Designing a small helical binder for a YdcF family protein

The site on this YdcF family protein from Rhodobacterales poses a problem of mixed chemistry. Arginines and glutamates lie among aliphatic and aromatic side chains, so a binder must cover greasy surface while accommodating the charges beside it. None of these binders has been made or assayed, and all structures and binding effects are computed.

Target sequence: MSASLSRVTPTAIVLGAAVWAGGVPSPTLTRRIETAARAYRAKQVDRIVVSGGVGRHPPSEAEVMARALRDIGIPDAAIIEEPTATNTLDNLRLSHRLIPEGTPVVLITDAYHQPRARLVARRLGMKATSLSPPLKGANLRQVVTGSLREFLAFWWYLFRD

Starting binder, a 63-residue minibinder: MDVFEIIKKFMKSFEETGDVNKAFNVIRDDVREEFGDDVNEDEVYEFLRELADDALLFKLFFD

Computed backbone of the complex, before any changes:
Amino acid sequence: MSASLSRVTPTAIVLGAAVWAGGVPSPTLTRRIETAARAYRAKQVDRIVVSGGVGRHPPSEAEVMARALRDIGIPDAAIIEEPTATNTLDNLRLSHRLIPEGTPVVLITDAYHQPRARLVARRLGMKATSLSPPLKGANLRQVVTGSLREFLAFWWYLFRD
Amino acid sequence: MDVFEIIKKFMKSFEETGDVNKAFNVIRDDVREEFGDDVNEDEVYEFLRELADDALLFKLFFD
């Protein structure tokens, strides 16, 4: 019998998304915030790391997410801010440092973004599963644009000199 | 300057500086000139930020 296996409630890591002028969360960021709150209330996670620095408009994505989570009743003690990351690698790398070693994580980001996030998590040795906002609320234009963006980035990578 | 030249210029600046905001500023005037002063710069910025993130990850995992 393996007594070395332990079950620890996962921590959510919410990857940031756009903050509009005036500190307003974009619809994408809002849906990720709501997904994190549902996971917490369902006891699927017992803590939420919100990760994202300042994009085009202040404040940081992490600050916006933390404020929104508190406003809908998530206890402050359950919310951990990582307000500096500017890319997916740093979202996960810096959030990982804020979580006790060996803690499983639930990656909260849109479904089209999950392959990227999961590859980074694997590289960092994280025990990760995925949870994404429902596609019903997704902006179809953003999904199509995201797919085109990934194609262009791969094309750039192949033909860079 | 067309769209692909704007993207190349952005990506070159990002590769040299590691800074999305600096790279965006390099091409901001080119964007306005190509698409007009009423272009949604927030959407252009977010597109380019995510492009840079994708390109970094391709480099990390395929180099």

Each trial is compared with the baseline, the best design up to that point. Replacements are always in the binder.

Trial 1. Q: Ile7, in the binder's first helix, grazes target Leu152. Asp42, in its third, rests on target Trp20 and His57, hydrogen-bonds to His57 and pairs with Arg56. Will I7W + D42Q let the binder engage the target more strongly in the prediction? A: No, far less strongly. No reliable bound arrangement emerges. Losing the charge that pairs with Arg56 is a plausible cause, but so is the bulk of tryptophan.

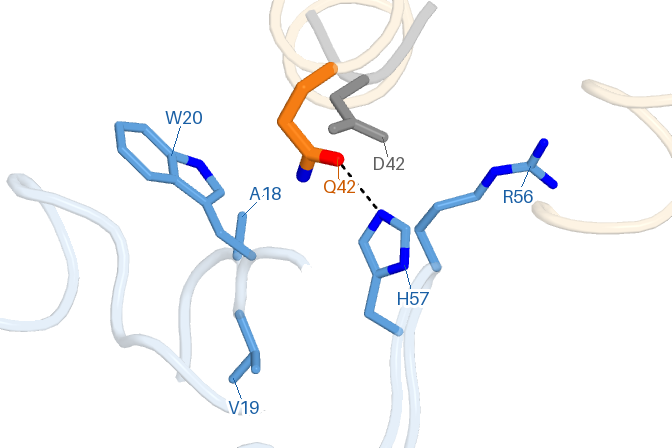
D42Q near target Trp20, Arg56 and His57, with the old side chain gray, the new one orange and target residues blue. In every panel, a dashed line is a polar contact in that particular model; only those that persist from model to model count as bonds in the text.

Trial 2. Q: In the third helix, Glu41 pairs with target Arg56, Asp54 pairs with Arg116 but sits near the like-charged Glu150, and Leu57 contacts Thr88, Arg116 and Val120. Is predicted binding preserved, improved or reduced following E41Y + D54L + L57F? A: Improved, and this becomes the baseline. Tyr41 only brushes Arg56, Leu54 lies against target Arg116, Arg149 and Glu150, and Phe57 covers Arg116, Leu119 and Val120. Relieving repulsion and burying more nonpolar surface may outweigh the lost salt bridges, though no single replacement can be credited.

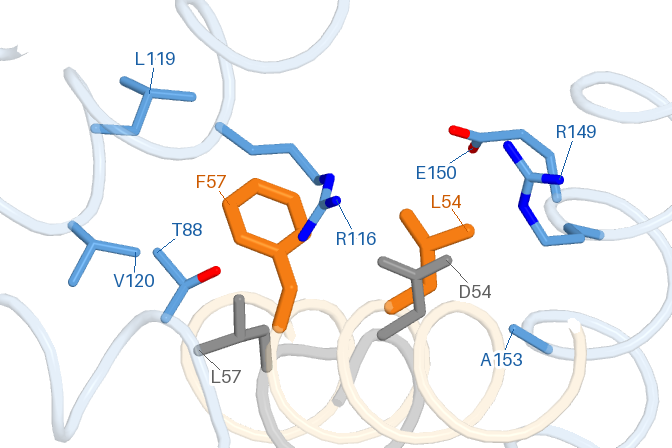
D54L and L57F among target Arg116, Leu119, Val120, Arg149 and Glu150.

Trial 3. Q: Asp19, in a binder loop, has no lasting contact with the target. Does D19S make this a weaker binder in the model? A: No, a stronger one, and Ser19 is carried forward. Serine makes no steady contact either, so the interface does not explain the gain.

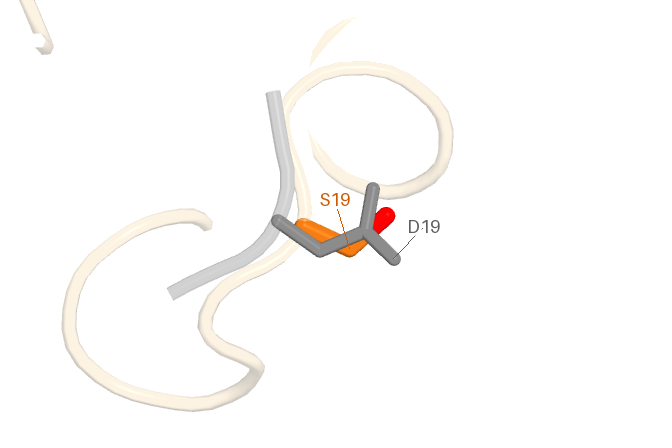
D19S, with no target residue close enough to draw.

Trial 4. Q: Met11, in the first helix, leans on target Trp156, while Tyr41 skims Arg56. Will M11Y + Y41E strengthen predicted binding? A: No, it weakens, and the baseline stands. Tyr11 touches target Trp156 and Arg160, binder Ile7 reaches Trp156, and Glu41 regains its salt bridge. These added contacts do not account for the loss.

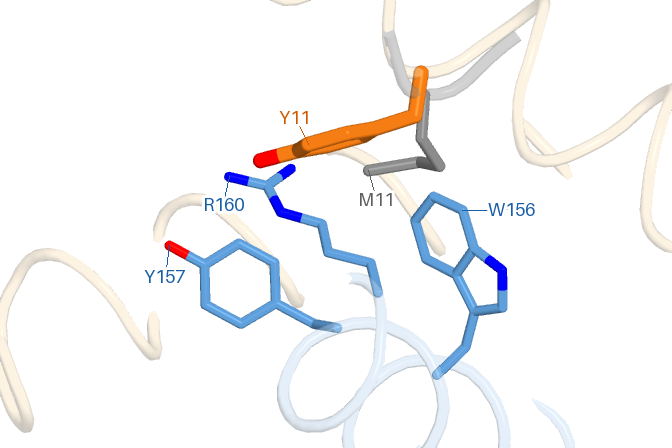
M11Y beside target Trp156, Tyr157 and Arg160.

Trial 5. Q: Glu15, in the first helix, lightly touches target Trp156. In the third, Glu43 has no steady partner, while Glu50 pairs with target Arg116 and lies against Arg149. What happens to modelled binding after E15V + E43F + E50L? A: It is greatly reduced, and the pair is dropped as a credible complex. Stripping acids from a binder that faces so many arginines is a likely cause, but this trial cannot apportion blame.

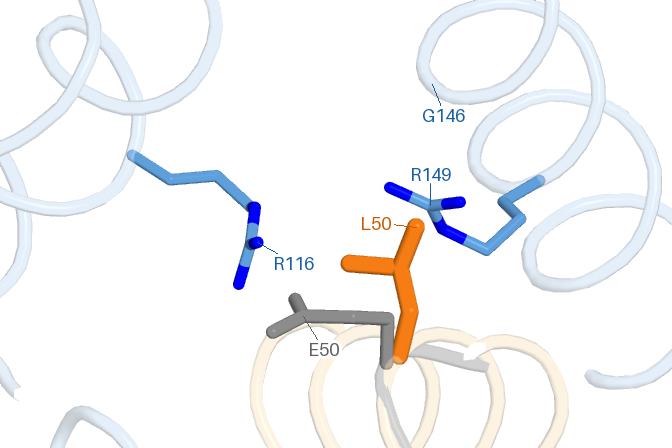
E50L laid onto the earlier design's pose, near target Arg116 and Arg149.

Trial 6. Q: Met11 contacts target Trp156, and Arg28, in the second helix, sits near the like-charged target Arg56. Is M11V + R28D predicted to make a weaker binder? A: Yes, weaker. Val11 still touches Trp156, and Asp28 finds no stable partner. Flexible methionine may suit the indole better than either valine or tyrosine, although neither was tried alone.

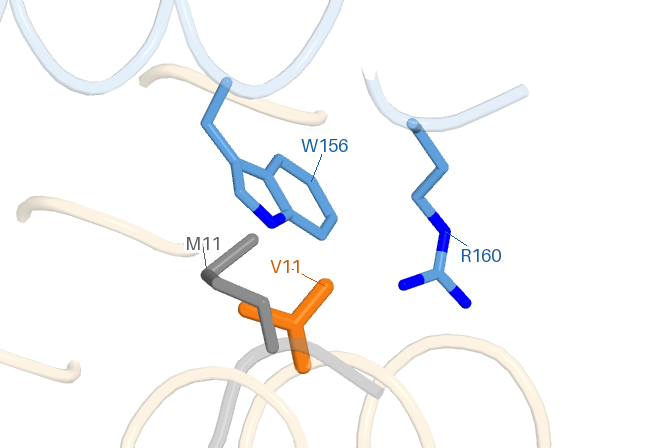
M11V next to target Trp156 and Arg160.

Trial 7. Q: Phe61, late in the third helix, lies across target Leu119, Val120 and Arg123. Will F61Y give a tighter predicted complex? A: No, about as tight, so Phe61 stays. Tyr61 hydrogen-bonds to the Leu119 backbone and keeps touching Leu119 and Arg123, but loses Val120. The gain and loss may cancel.

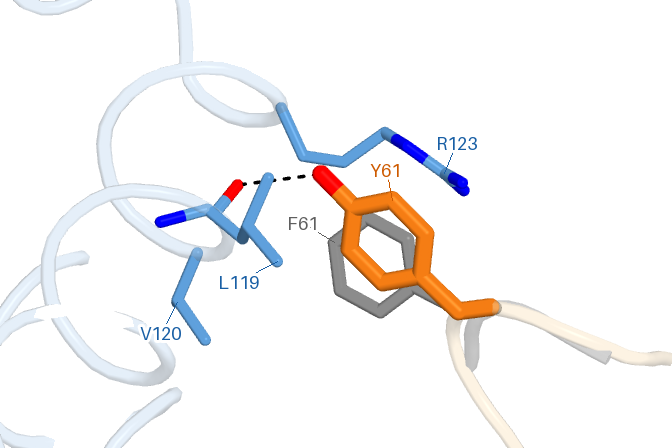
F61Y against target Leu119, Val120 and Arg123.

Trial 8. Q: Val3, in the first helix, has no persistent target contact. Phe58, in the third, sits against target Ala153, Phe154 and Tyr157. Is computed binding preserved, improved or reduced following V3A + F58Y? A: Improved, and both enter the baseline. Ala3 stays clear of the target, Tyr58 keeps the same neighbors, and binder Phe47 now also reaches target Leu148. A subtle change in seating may help, but either replacement could be responsible.

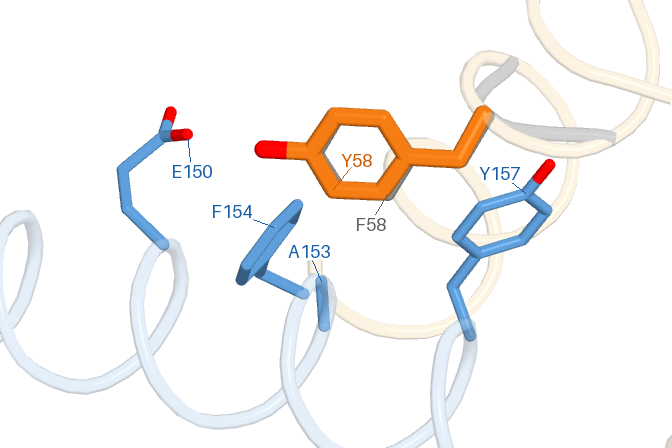
F58Y with target Ala153, Phe154 and Tyr157.

Trial 9. Q: The binder's terminal Asp63 rests on and hydrogen-bonds to target Tyr157, and pairs with Arg160. Does D63Y weaken predicted binding? A: Yes, greatly. Tyr63 merely grazes Tyr157, and both polar links vanish. Binder Glu43 also loses a salt bridge to target Arg141, and Phe47 leaves Leu148. The carboxylate probably anchors this end in a way a neutral ring cannot.

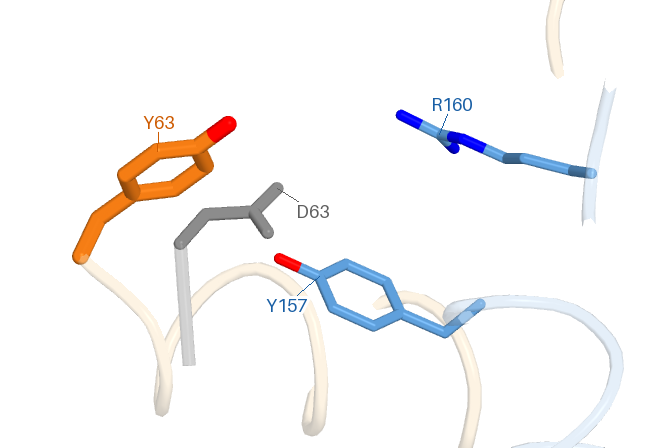
D63Y near target Tyr157 and Arg160.

Trial 10. Q: Glu50 now both lies along target Arg149 and forms a salt bridge with it. Will E50L alone make the modelled interaction stronger? A: No, far weaker. Leu50 still touches Arg149 but cannot balance its charge, which suggests that the acid matters here. This replacement could be enough to explain trial 5.

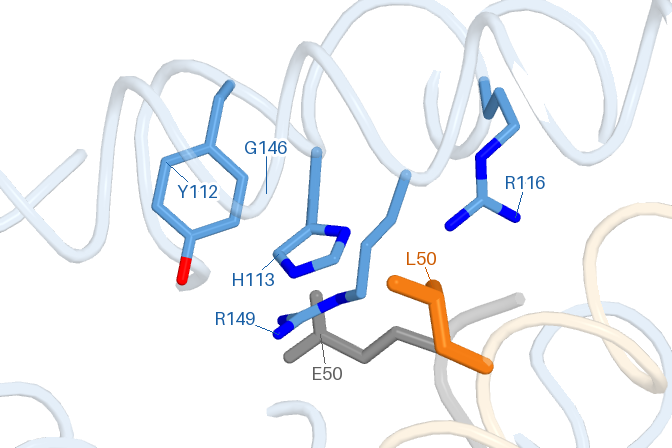
E50L among target Tyr112, His113, Arg116 and Arg149.

Trial 11. Q: Glu46, in the third helix, touches target Ala18. How does predicted binding respond to E46V? A: It is essentially preserved, and the baseline is retained. Val46 touches target Trp20 instead, and the bridge from binder Glu43 to target Arg141 disappears. Neither that bridge nor the charge at position 46 seems essential.

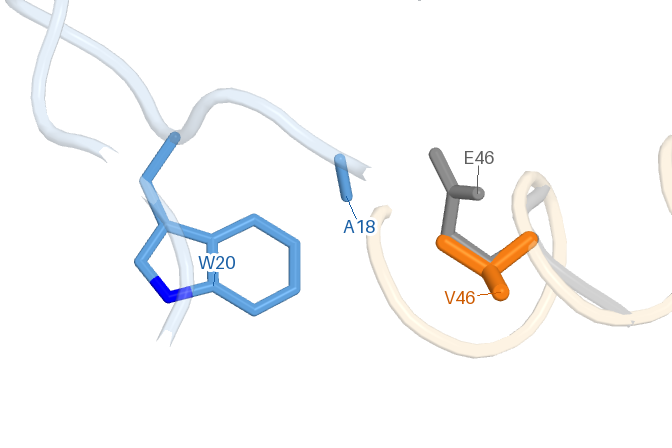
E46V beside target Ala18 and Trp20.

Trial 12. Q: Tyr45, in the third helix, lies over target loop residues Gly55 and Arg56. Does Y45W make a weaker binder in the prediction? A: Yes, much weaker. Trp45 touches the same residues, binder Phe24 gains contact with Arg56, and the Glu43 bridge is lost, as it was harmlessly in trial 11. The contacts leave the drop unexplained, though the larger ring may fit this loop poorly.

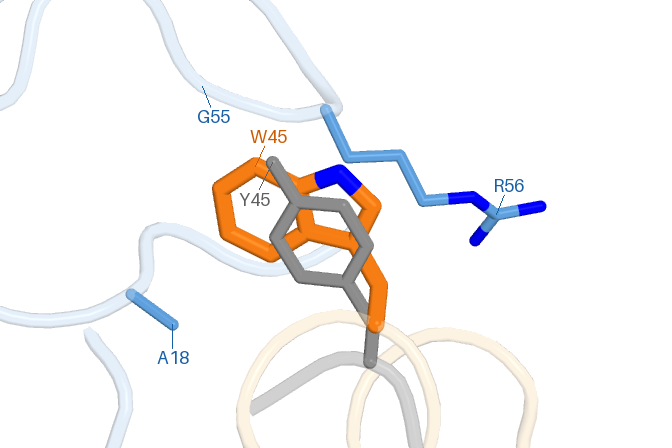
Y45W by target Ala18, Gly55 and Arg56.

Trial 13. Q: Along the third helix, Asp42 engages target Trp20, Arg56 and His57, Phe47 covers Thr145, Leu148, Arg149 and Leu152, and Leu60 brushes Leu89, Val120 and Arg123. Will D42P + F47L + L60E raise the expected affinity? A: No, it falls sharply, with no dependable placement of the binder. Proline removes the acid and leucine shrinks a broad nonpolar contact, but their effects cannot be separated from that of Glu60.

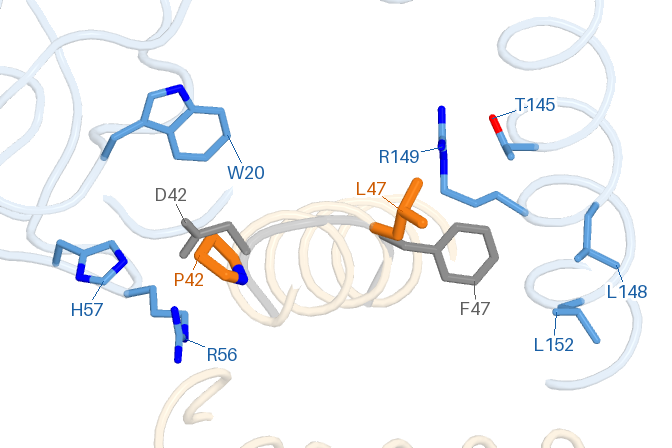
D42P and F47L laid onto the earlier design's pose, near target Trp20, Arg56, His57, Leu148, Arg149 and Leu152.

Trial 14. Q: Arg49, in the third helix, forms a salt bridge with target Glu61. Is predicted binding preserved, improved or reduced following R49W? A: Greatly reduced. Trp49 settles against target Thr86 and Asn87, and the bridge is gone. Packing on these polar residues is apparently a poor substitute for the charge pair.

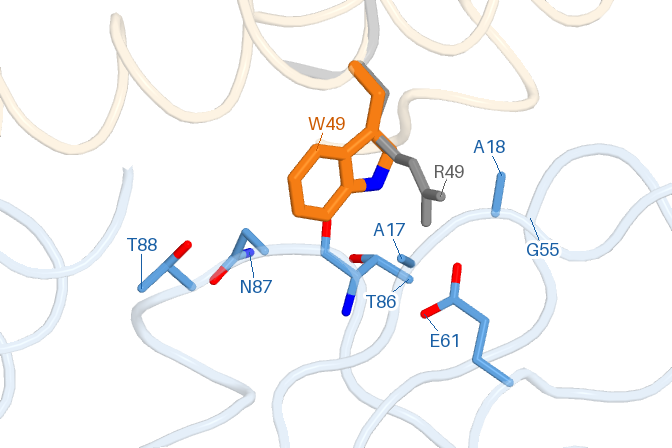
R49W near target Glu61, Thr86 and Asn87.

Trial 15. Q: Asp42 holds target Arg56 and His57 beside Trp20, while Phe61 covers Leu119, Val120 and Arg123. Does D42Y + F61M weaken computed binding? A: Yes, severely, and no convincing complex forms. Every variant lacking Asp42 ends this way, which points to its small, charged side chain, although each carries other replacements too.

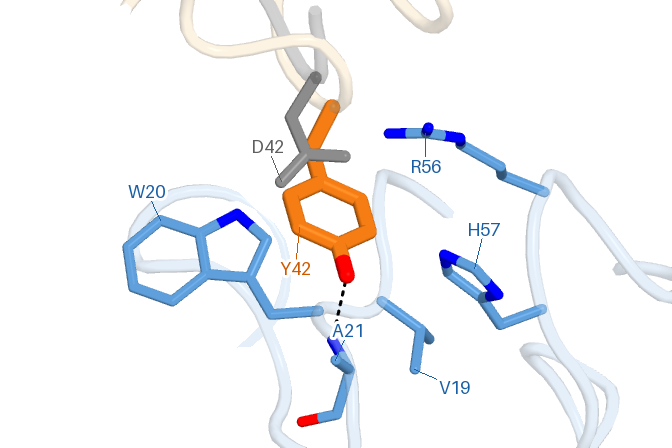
D42Y beside target Trp20, Arg56 and His57.

Trial 16. Q: In this baseline, Glu15 rests on target Trp156 and hydrogen-bonds to it. Will E15R let the modelled binder hold on more strongly? A: No, far less strongly. Arg15 hardly reaches Trp156, binder Phe47 loses target Leu148, and binder Leu51 loses target Arg149. Glutamate can accept a hydrogen bond from the indole, whereas arginine, like the valine of trial 5, cannot, which may explain the loss.

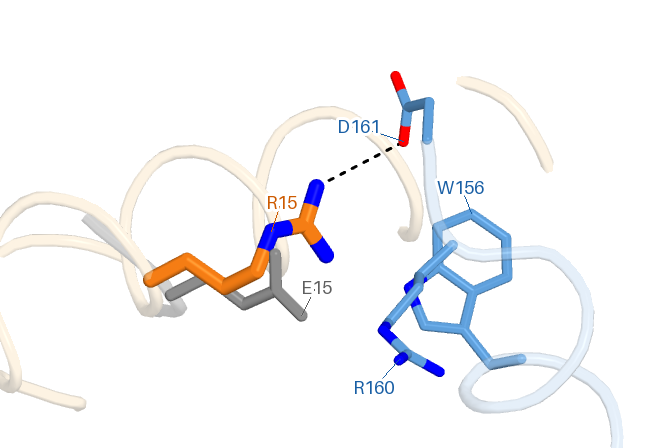
E15R near target Trp156, Arg160 and Asp161.

The best design comes from trial 8 and carries V3A + D19S + E41Y + D54L + L57F + F58Y. It is predicted to bind far better than the start, with a confidently modelled interface.

Final binder: MDAFEIIKKFMKSFEETGSVNKAFNVIRDDVREEFGDDVNYDEVYEFLRELADLALFYKLFFD

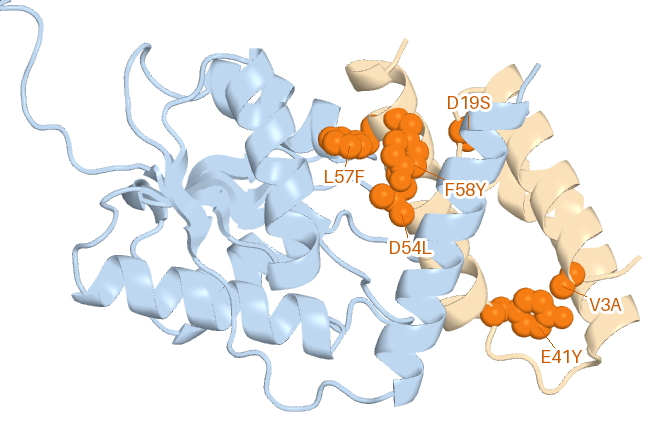
The final complex, with the target pale blue, the binder pale orange and side chains that differ from the start as orange spheres.

The predictions favor a third helix that combines a nonpolar face with well-placed charges. In the best design, binder Phe47 and Leu51 cover the surface around target Leu152, Leu54 lies between Arg116 and Glu150, Phe57 and Phe61 cover Leu119 and Val120, and Tyr58 meets Phe154 and Tyr157. Support for Leu54, Phe57 and Tyr58 comes only from combined replacements. Position 61 accepts either phenylalanine or tyrosine, and position 46 tolerates valine.

The clearest preferences are for binder Glu50 at target Arg149, Asp63 at Tyr157 and Arg160, Arg49 at Glu61, Glu15 at Trp156, and Tyr45 over Gly55 and Arg56. Asp42 and Met11 also look worth keeping, on less direct evidence, as does Ser19, for reasons the contacts do not reveal. The models argue against trading the charge pairs at 49, 50 and 63 for hydrophobic bulk, reversing the charge at 15, or enlarging the ring at 45.